Our target is a TonB family C-terminal domain-containing protein from Mariprofundus, and the sequence here may be just one domain of it.

The target sequence: MVKTVKKQASAQNNTAEASPSDSELPQEQASVAYRPASTNPGAMPADVEQMILTQISYPRQARRKGWQGKATFHLNVREQKLAKLDLFHSSGYELLDRAAMRGIQAVGKLPLANGLYSLPVEFRLQ

The binder is a nanobody, numbered sequentially along its chain, and it starts as: QVQLVESGGGLVQAGDSLRLSCAASGRISDDYLMGWFRQAPGKERERVASIFTKLGIIDYADSVKGRFTISRDNAKRTLYLQMNTLKPEDTAVYYCAAKYGITNSYWGQGTQVTVSS

A model of the two together, with the target as the first chain:
């Protein structure tokens, strides 16, 4: 099996999913279908993004301390549910990252086709 | 500017039903999430049920699925929570909310629900 070389973040750390092998071709044979690696995530439709973001609560402690930041999550959606949630880029604060994860995981139905989606989450006080 | 006013709370016995109402004093855009939240003493406020009208998406907390039903009457600008098979752990102040994004929200004053065993 040909390896997957794309990396996927989990929590605060990116972890490479090494598959096995790549890639082409001054090179070897054409029969090596290369990898499906992790695919690039698709854009989140705006109204679905708004729905998910609205499930996230700004933690009171973070609000009092003026903590702000932008995180990026990758959502694997299967059968209109969240199958996997990965933190791709941290907001810079664990408290904010956890609040975002709780809100995203609380959404029961995701009206999206099966696939991987990118969700930016910005905590701003303004 | 929107005000939200809850009613229908009270003292009931385990197994009873209760219906909460939330009257909105103004129009709330369909891209808001409308919902019921609750807070028991010493605990964090938690979502009970919500409607995101623009997409027609309804969500429930796992602890209330199958027992509680959220509904909305747009003509009366009223959000309802039908609570069946109440348990002592449902005891809390119940809040109606209208939320937009991570930071913007309107909240009612809350209505007490107490379920005795």
């Amino acid at each position: 099996m040909v390896k997957t070389v794309k990396k996927q973040a989990s929590a605060q750390n990116n972890t490479a999913e090494a598959s096995p092998s790549d890639s082409e071709l001054p090179q070897e044979q054409a029969s090596v279908a290369y990898r499906p690696a992790s695919t690039n995530p698709g854009a989140m439709p705006a109204d679905v993004e708004q729905m998910i973001l609205t499930q996230i609560s700004y933690p009171r402690q973070a609000r009092r301390k003026g903590w702000q930041g932008k995180a990026t999550f990758h959502l694997n959606v299967r059968e209109q549910k969240l199958a996997k949630l990965d933190l791709f880029h941290s907001s810079g604060y664990e408290l904010l990252d956890r609040a975002a994860m709780r809100g995203i995981q609380a959404v029961g139905k995701l009206p999206l086709a099966n696939g991987l989606y990118s969700l930016p989450v910005e905590f701003r006080l303004q | 500017q929107v005000q939200l006013v809850e009613s229908g709370g009270g003292l009931v016995q385990a197994g009873d039903s209760l219906r909460l109402s939330c009257a909105a004093s103004g129009r709330i855009s369909d891209d808001y999430l409308m919902g019921w939240f609750r807070q028991a003493p010493g605990k964090e406020r938690e979502r009970v049920a919500s409607i995101f009208t623009k997409l027609g998406i309804i969500d429930y907390a796992d602890s209330v699925k199958g027992r509680f039903t959220i509904s909305r009457d747009n003509a009366k600008r009223t959000l309802y929570l039908q609570m069946n098979t109440l348990k002592p752990e449902d005891t809390a102040v119940y809040y109606c909310a209208a939320k937009y994004g991570i930071t913007n929200s309107y909240w009612g004053q809350g209505t007490q629900v107490t379920v005795s065993s």

The site centres on a helical stretch of the target from D47 to Q55 and the loop that follows, I56 to Y58. Nearby lie the segment from A106 to P111 and a strand carrying F123. Every structure and outcome we will see is a computed prediction, untested by experiment. Each trial mutates the best design so far, which we call the incumbent.

## Trial 1: I57F and I102S

With I57F and I102S in the binder, predicted binding worsens sharply. In CDR2, I57 lies against the target's M51, K109 and P111. In CDR3, I102 nestles among the target's L53, I56, Y58 and F123. The variant has no reliable placement. The larger ring may crowd one patch, or serine may leave the other uncovered; we cannot separate the two.

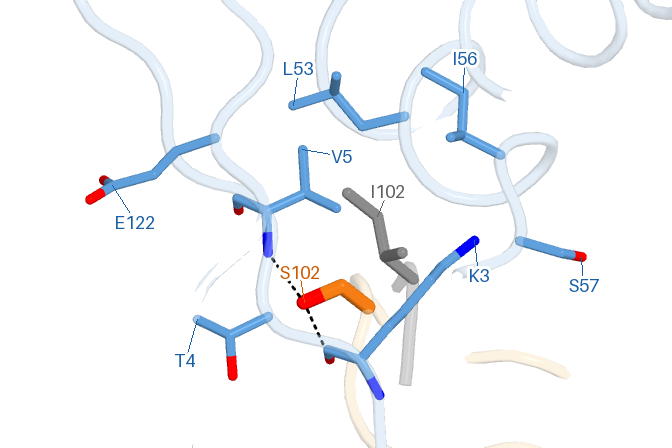
I102S near target L53, I56 and S57, with the old side chain gray, the new one orange and target residues blue. Dashes in these pictures mark polar contacts in a single prediction; only those that persist from model to model count as bonds in the text.

## Trial 2: F52L

With F52L included, the binder is expected to fall far behind the incumbent. This CDR2 phenylalanine covers the target's Q50 and M51, while leucine reaches only M51. The binder's K54 and L55 also lose their hold on target D47 and V48, respectively. The broad ring probably helps seat the whole loop on the helix.

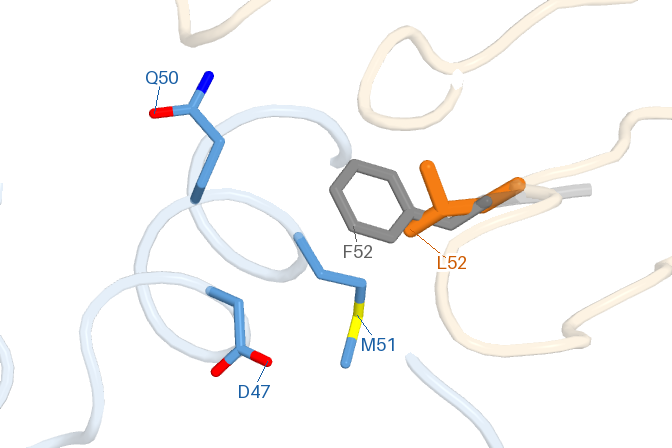
F52L beside target D47, Q50 and M51.

## Trial 3: Y100D

Next is Y100D, and the computed verdict is beneficial. The CDR3 tyrosine rests on the target's Q50, which aspartate only grazes. The backbone of binder D31 gains a hydrogen bond to Q50, while that of binder G101 loses one to target T54. Removing the ring may free Q50 for a better partner. This variant becomes the incumbent.

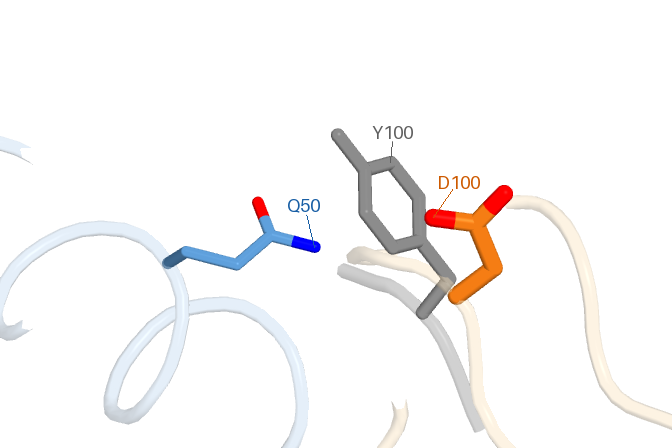
Y100D near target Q50, with the old binder laid onto the new pose.

## Trial 4: L55M and T103S

Together, L55M and T103S make predicted binding much weaker. In CDR2, L55 touches the target's D47, V48 and M51, and methionine misses V48. In CDR3, serine keeps threonine's hydrogen bonds with target R63 and the R124 backbone. The pose shifts, and the binder's D31 and F52 both lose target Q50. Lost leucine packing is a plausible cause, but neither mutation is tested alone.

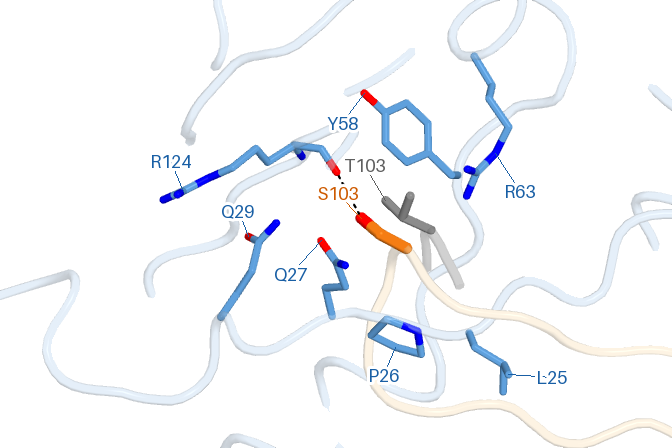
T103S near target Y58, R63 and R124, with the old binder laid onto the new pose.

## Trial 5: F52L

Adding F52L, now alongside D100, should make binding far weaker. The incumbent's ring still spans the target's Q50 and M51, and with leucine no dependable pose emerges. A steep drop in both backgrounds suggests that hydrophobic character is insufficient here and that shape matters.

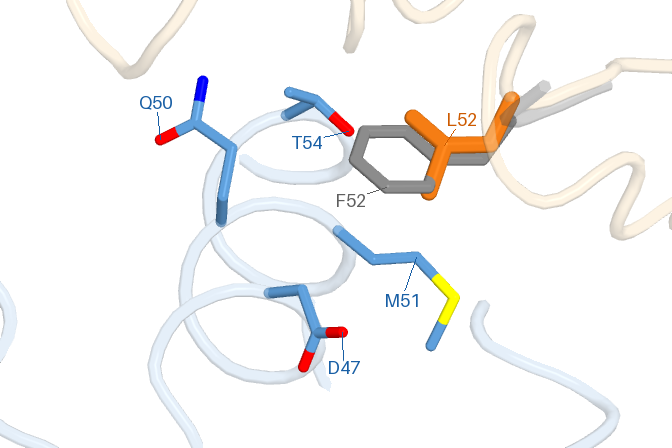
F52L near target D47, Q50, M51 and T54, with the variant laid onto the earlier design's pose.

## Trial 6: F52P and L55R

For F52P with L55R, the modelled verdict is much worse binding. Proline removes the ring over the target's Q50 and M51 and constrains the CDR2 backbone. Arginine brings a charge near target D47, but also near the nonpolar V48 and M51. Either could be costly, and the uncertain pose leaves no new contacts to examine.

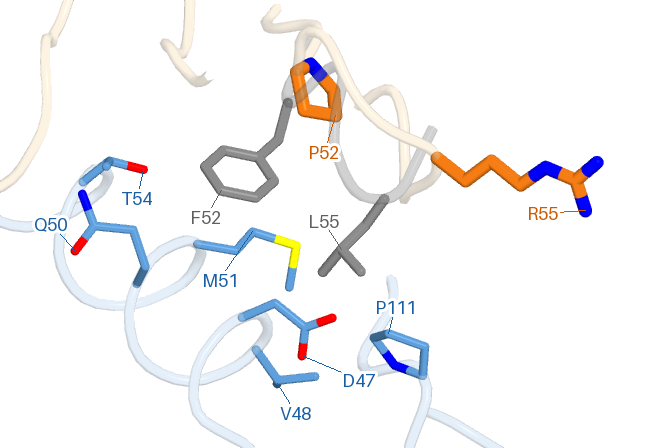
F52P and L55R near target D47, V48, Q50 and M51, with the variant laid onto the earlier design's pose.

## Trial 7: K54S and L55I

Carrying K54S and L55I, the binder is predicted to trail the incumbent badly. The CDR2 lysine lies along the target's acidic D47, which serine scarcely reaches. Isoleucine keeps leucine's partners, yet the pose moves and binder I57 leaves target M51. Losing the long, positive side chain may be responsible, though isoleucine's different branching could matter too.

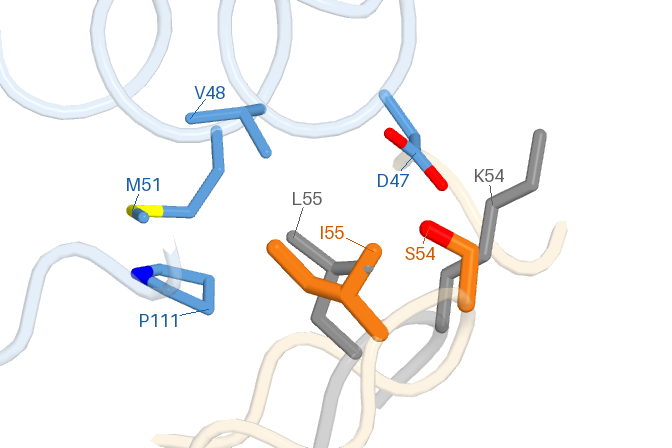
K54S and L55I beside target D47, V48 and M51.

## Trial 8: G101S

The G101S variant comes out ahead in the prediction. Like glycine, serine only brushes the target's L53, T54 and I56. Elsewhere in CDR3, the D100 backbone gains a hydrogen bond to target Q50 and T103 settles on target Y58, although K99 gives up hydrogen bonds to target T54 and S57. Serine may help by making the loop less flexible. We carry it forward.

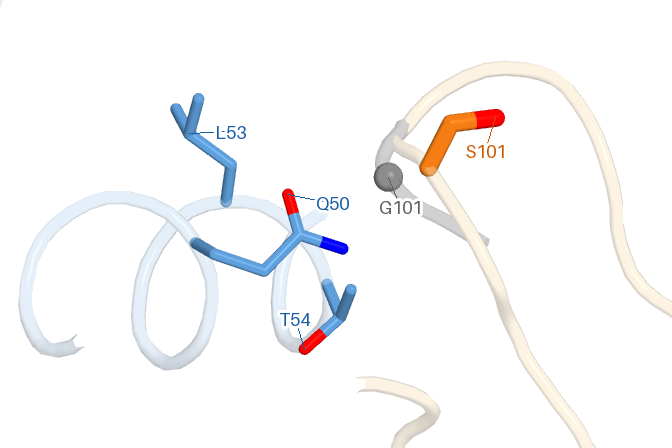
G101S near target Q50, L53 and T54.

## Trial 9: S29P and I57V

S29P and I57V together make modelled binding stronger. Position 29, in CDR1, has no lasting contact as either residue. The shorter V57 keeps the target's M51 and P111 but lets go of K109. Meanwhile binder S50 gains a hydrogen bond to target Q55, binder D59 meets target V107, and binder K99 regains the target's T54 backbone.

Proline might stiffen CDR1, or valine might let CDR2 sit more comfortably. The credit belongs to the pair, and both join the incumbent.

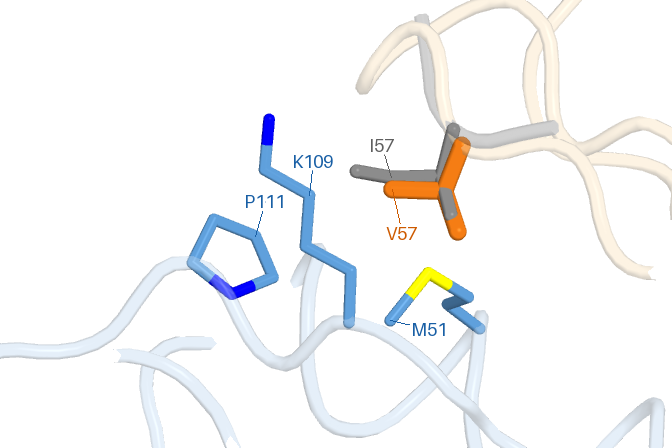
I57V beside target M51, K109 and P111.

## Trial 10: S101D

Putting S101D into the binder should weaken binding. Aspartate, like serine, only skims the target's L53 and T54, so the contacts do not explain the drop. Perhaps an unpaired charge next to the binder's own D100 is unwelcome.

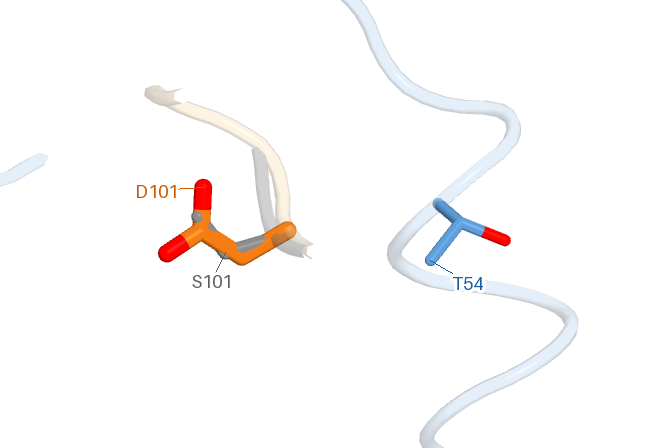
S101D near target T54.

## Trial 11: N104H

With N104H in the binder, predicted binding holds about steady. Neither asparagine nor histidine keeps in touch with the target at this CDR3 position, which probably explains the tolerance. The incumbent retains N104.

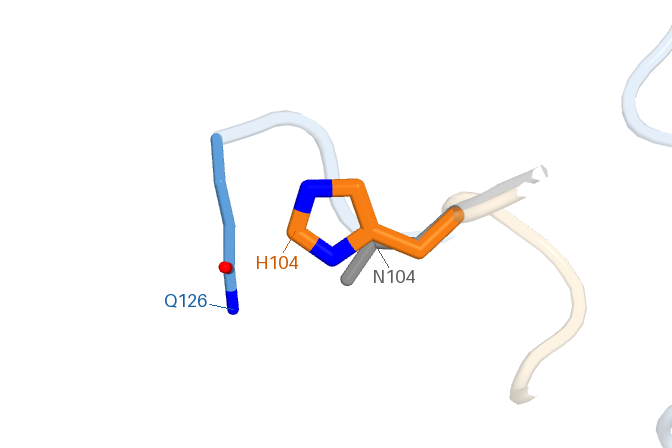
N104H near target Q126.

## Trial 12: L33T and F52V

If L33T and F52V are included, we expect the binder to do far worse than the incumbent. L33, in CDR1, leans on the target's T54 and Q55, next to where the binder's F52 covers target Q50 and M51. Both replacements are smaller, and the variant finds no convincing pose. Plausibly, too little remains to cover the helix.

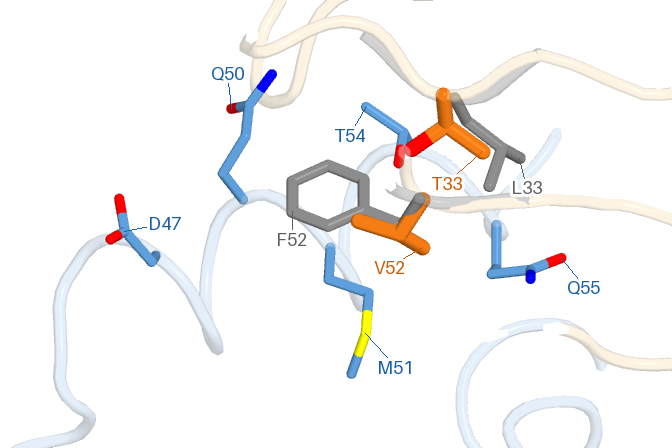
L33T and F52V near target Q50, M51, T54 and Q55, with the variant laid onto the earlier design's pose.

## Trial 13: D31E and S50A

The D31E and S50A variant is computed to be strongly detrimental. D31, in CDR1, bonds to the target's Q50 through its backbone, which glutamate could in principle still do. S50, in CDR2, hydrogen-bonds to target Q55, and alanine lacks its hydroxyl. That loss is the easier explanation, but with paired mutations and no trustworthy pose it remains a guess.

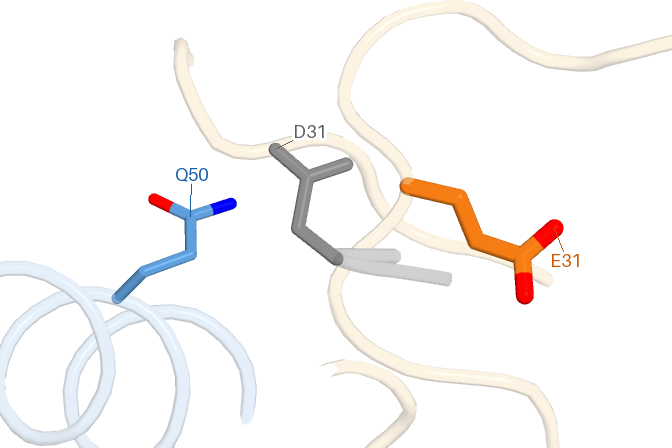
D31E near target Q50, with the variant laid onto the earlier design's pose.

## Trial 14: I102V

I102V leaves predicted binding essentially unchanged. Valine keeps the target's L53, I56 and F123 while losing Y58, and binder V57 slips off target P111. A somewhat smaller side chain, still nonpolar and branched close to the backbone, seems to be enough. The incumbent keeps isoleucine.

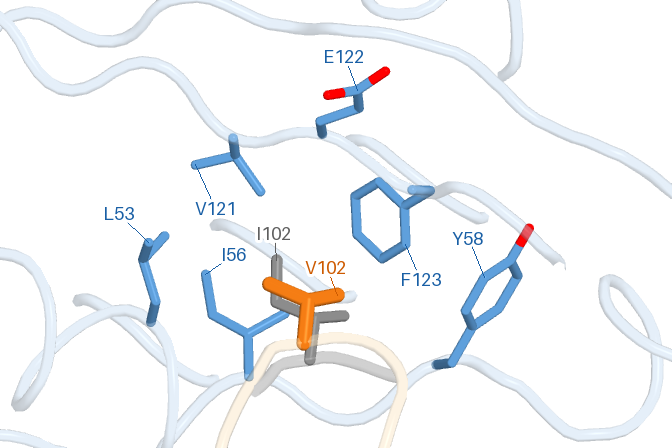
I102V among target L53, I56, Y58 and F123.

## Trial 15: S101K and I102L

Adding S101K and I102L should loosen binding greatly. Lysine extends onto the target's Q50, while leucine keeps target I56 and F123 but loses L53 and Y58. Some hydrogen bonds appear elsewhere, but the binder's L33, S50 and framework R47 all part from target Q55. Either mutation might be disturbing how CDR3 sits, with effects across the helix.

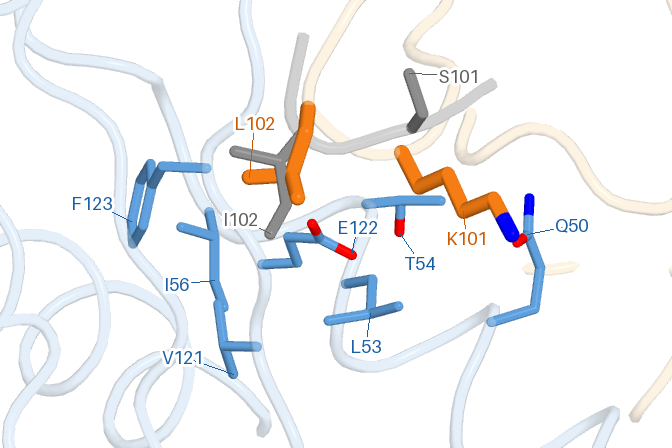
S101K and I102L near target Q50, L53, I56 and F123.

## Trial 16: L33T

For L33T alone, the predicted verdict is a large loss. Threonine adds a hydrogen bond to the target's T54 but abandons Q55. The pose shifts, breaking the links from binder D31 to target Q50 and from binder S50 to target Q55. Leucine's nonpolar bulk appears to be worth more than the new bond.

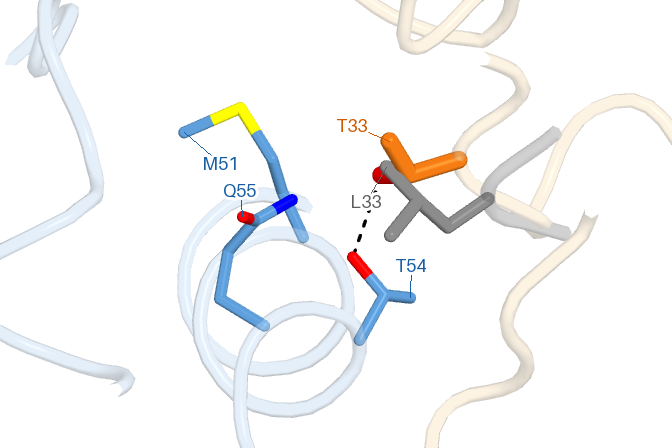
L33T beside target M51, T54 and Q55.

## Trial 17: S101T

With S101T, the binder is expected to underperform the incumbent. Serine's light touch on the target's L53 and T54 disappears, which explains little by itself. Threonine, aspartate and lysine are all larger than serine, so the loop may simply accommodate a small residue best.

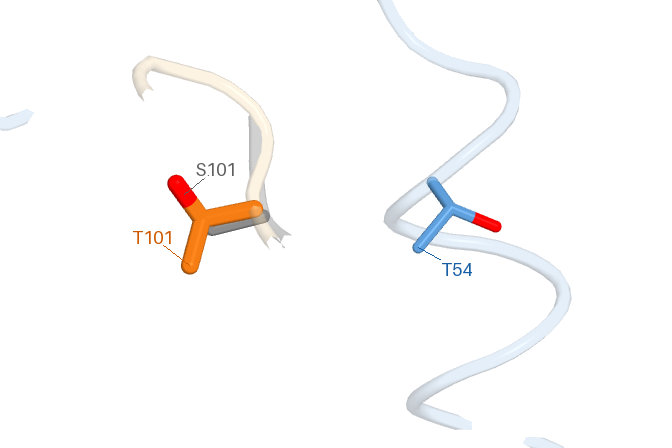
S101T near target T54.

## Trial 18: L55S

The L55S variant is modelled as severely detrimental to binding. Leucine covers the target's D47, V48 and M51, and with serine the binder cannot be placed with any assurance. A short polar side chain probably leaves this largely greasy patch of the helix exposed.

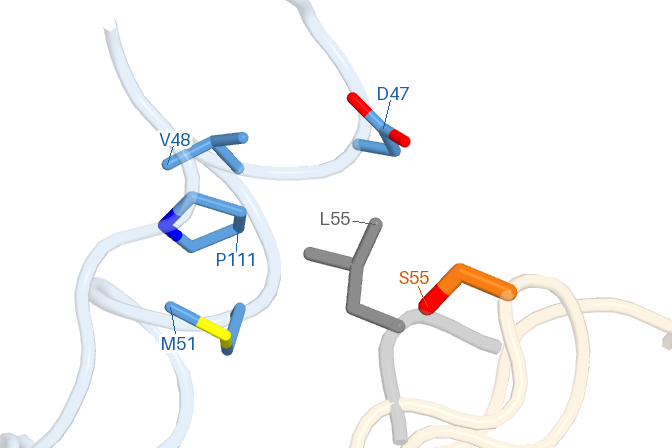
L55S near target D47, V48, M51 and P111.

## What this target wants

The best design overall comes from trial 9 and carries S29P, I57V, Y100D and G101S. It has a confidently modelled interface and is predicted to bind far better than the starting nanobody.

Its sequence: QVQLVESGGGLVQAGDSLRLSCAASGRIPDDYLMGWFRQAPGKERERVASIFTKLGVIDYADSVKGRFTISRDNAKRTLYLQMNTLKPEDTAVYYCAAKDSITNSYWGQGTQVTVSS

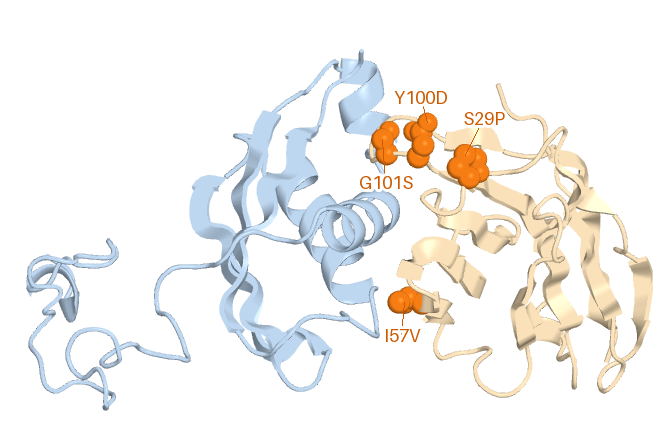
The final complex, with the target pale blue, the binder pale orange and side chains that differ from the start as orange spheres.

Above all, the predictions favor keeping the target's helix covered. That means the binder's F52 ring over Q50 and M51, its L55 over V48 and M51, and its L33 over T54 and Q55. Single mutations at each of these positions bring large predicted losses. At binder position 102, isoleucine or valine suits the hydrophobic patch formed by target L53, I56 and F123.

Polar contacts surround this core. The binder's K54 forms a salt bridge with target D47, its R47 and S50 hydrogen-bond to target Q55, and the backbones of its D31 and D100 engage target Q50. Binder K99 and T103 add hydrogen bonds along the target's T54 to S57 stretch and at R63 and R124. None of these bonds is tested in isolation.

Within the binder, the predictions also favor aspartate over tyrosine at 100, serine at 101, and P29 with V57 as a pair, while position 104 tolerates histidine. They argue against going larger than serine at 101, and against giving up the ring at 52 or trading the leucines at 33 and 55 for small polar residues, even when a new hydrogen bond is on offer.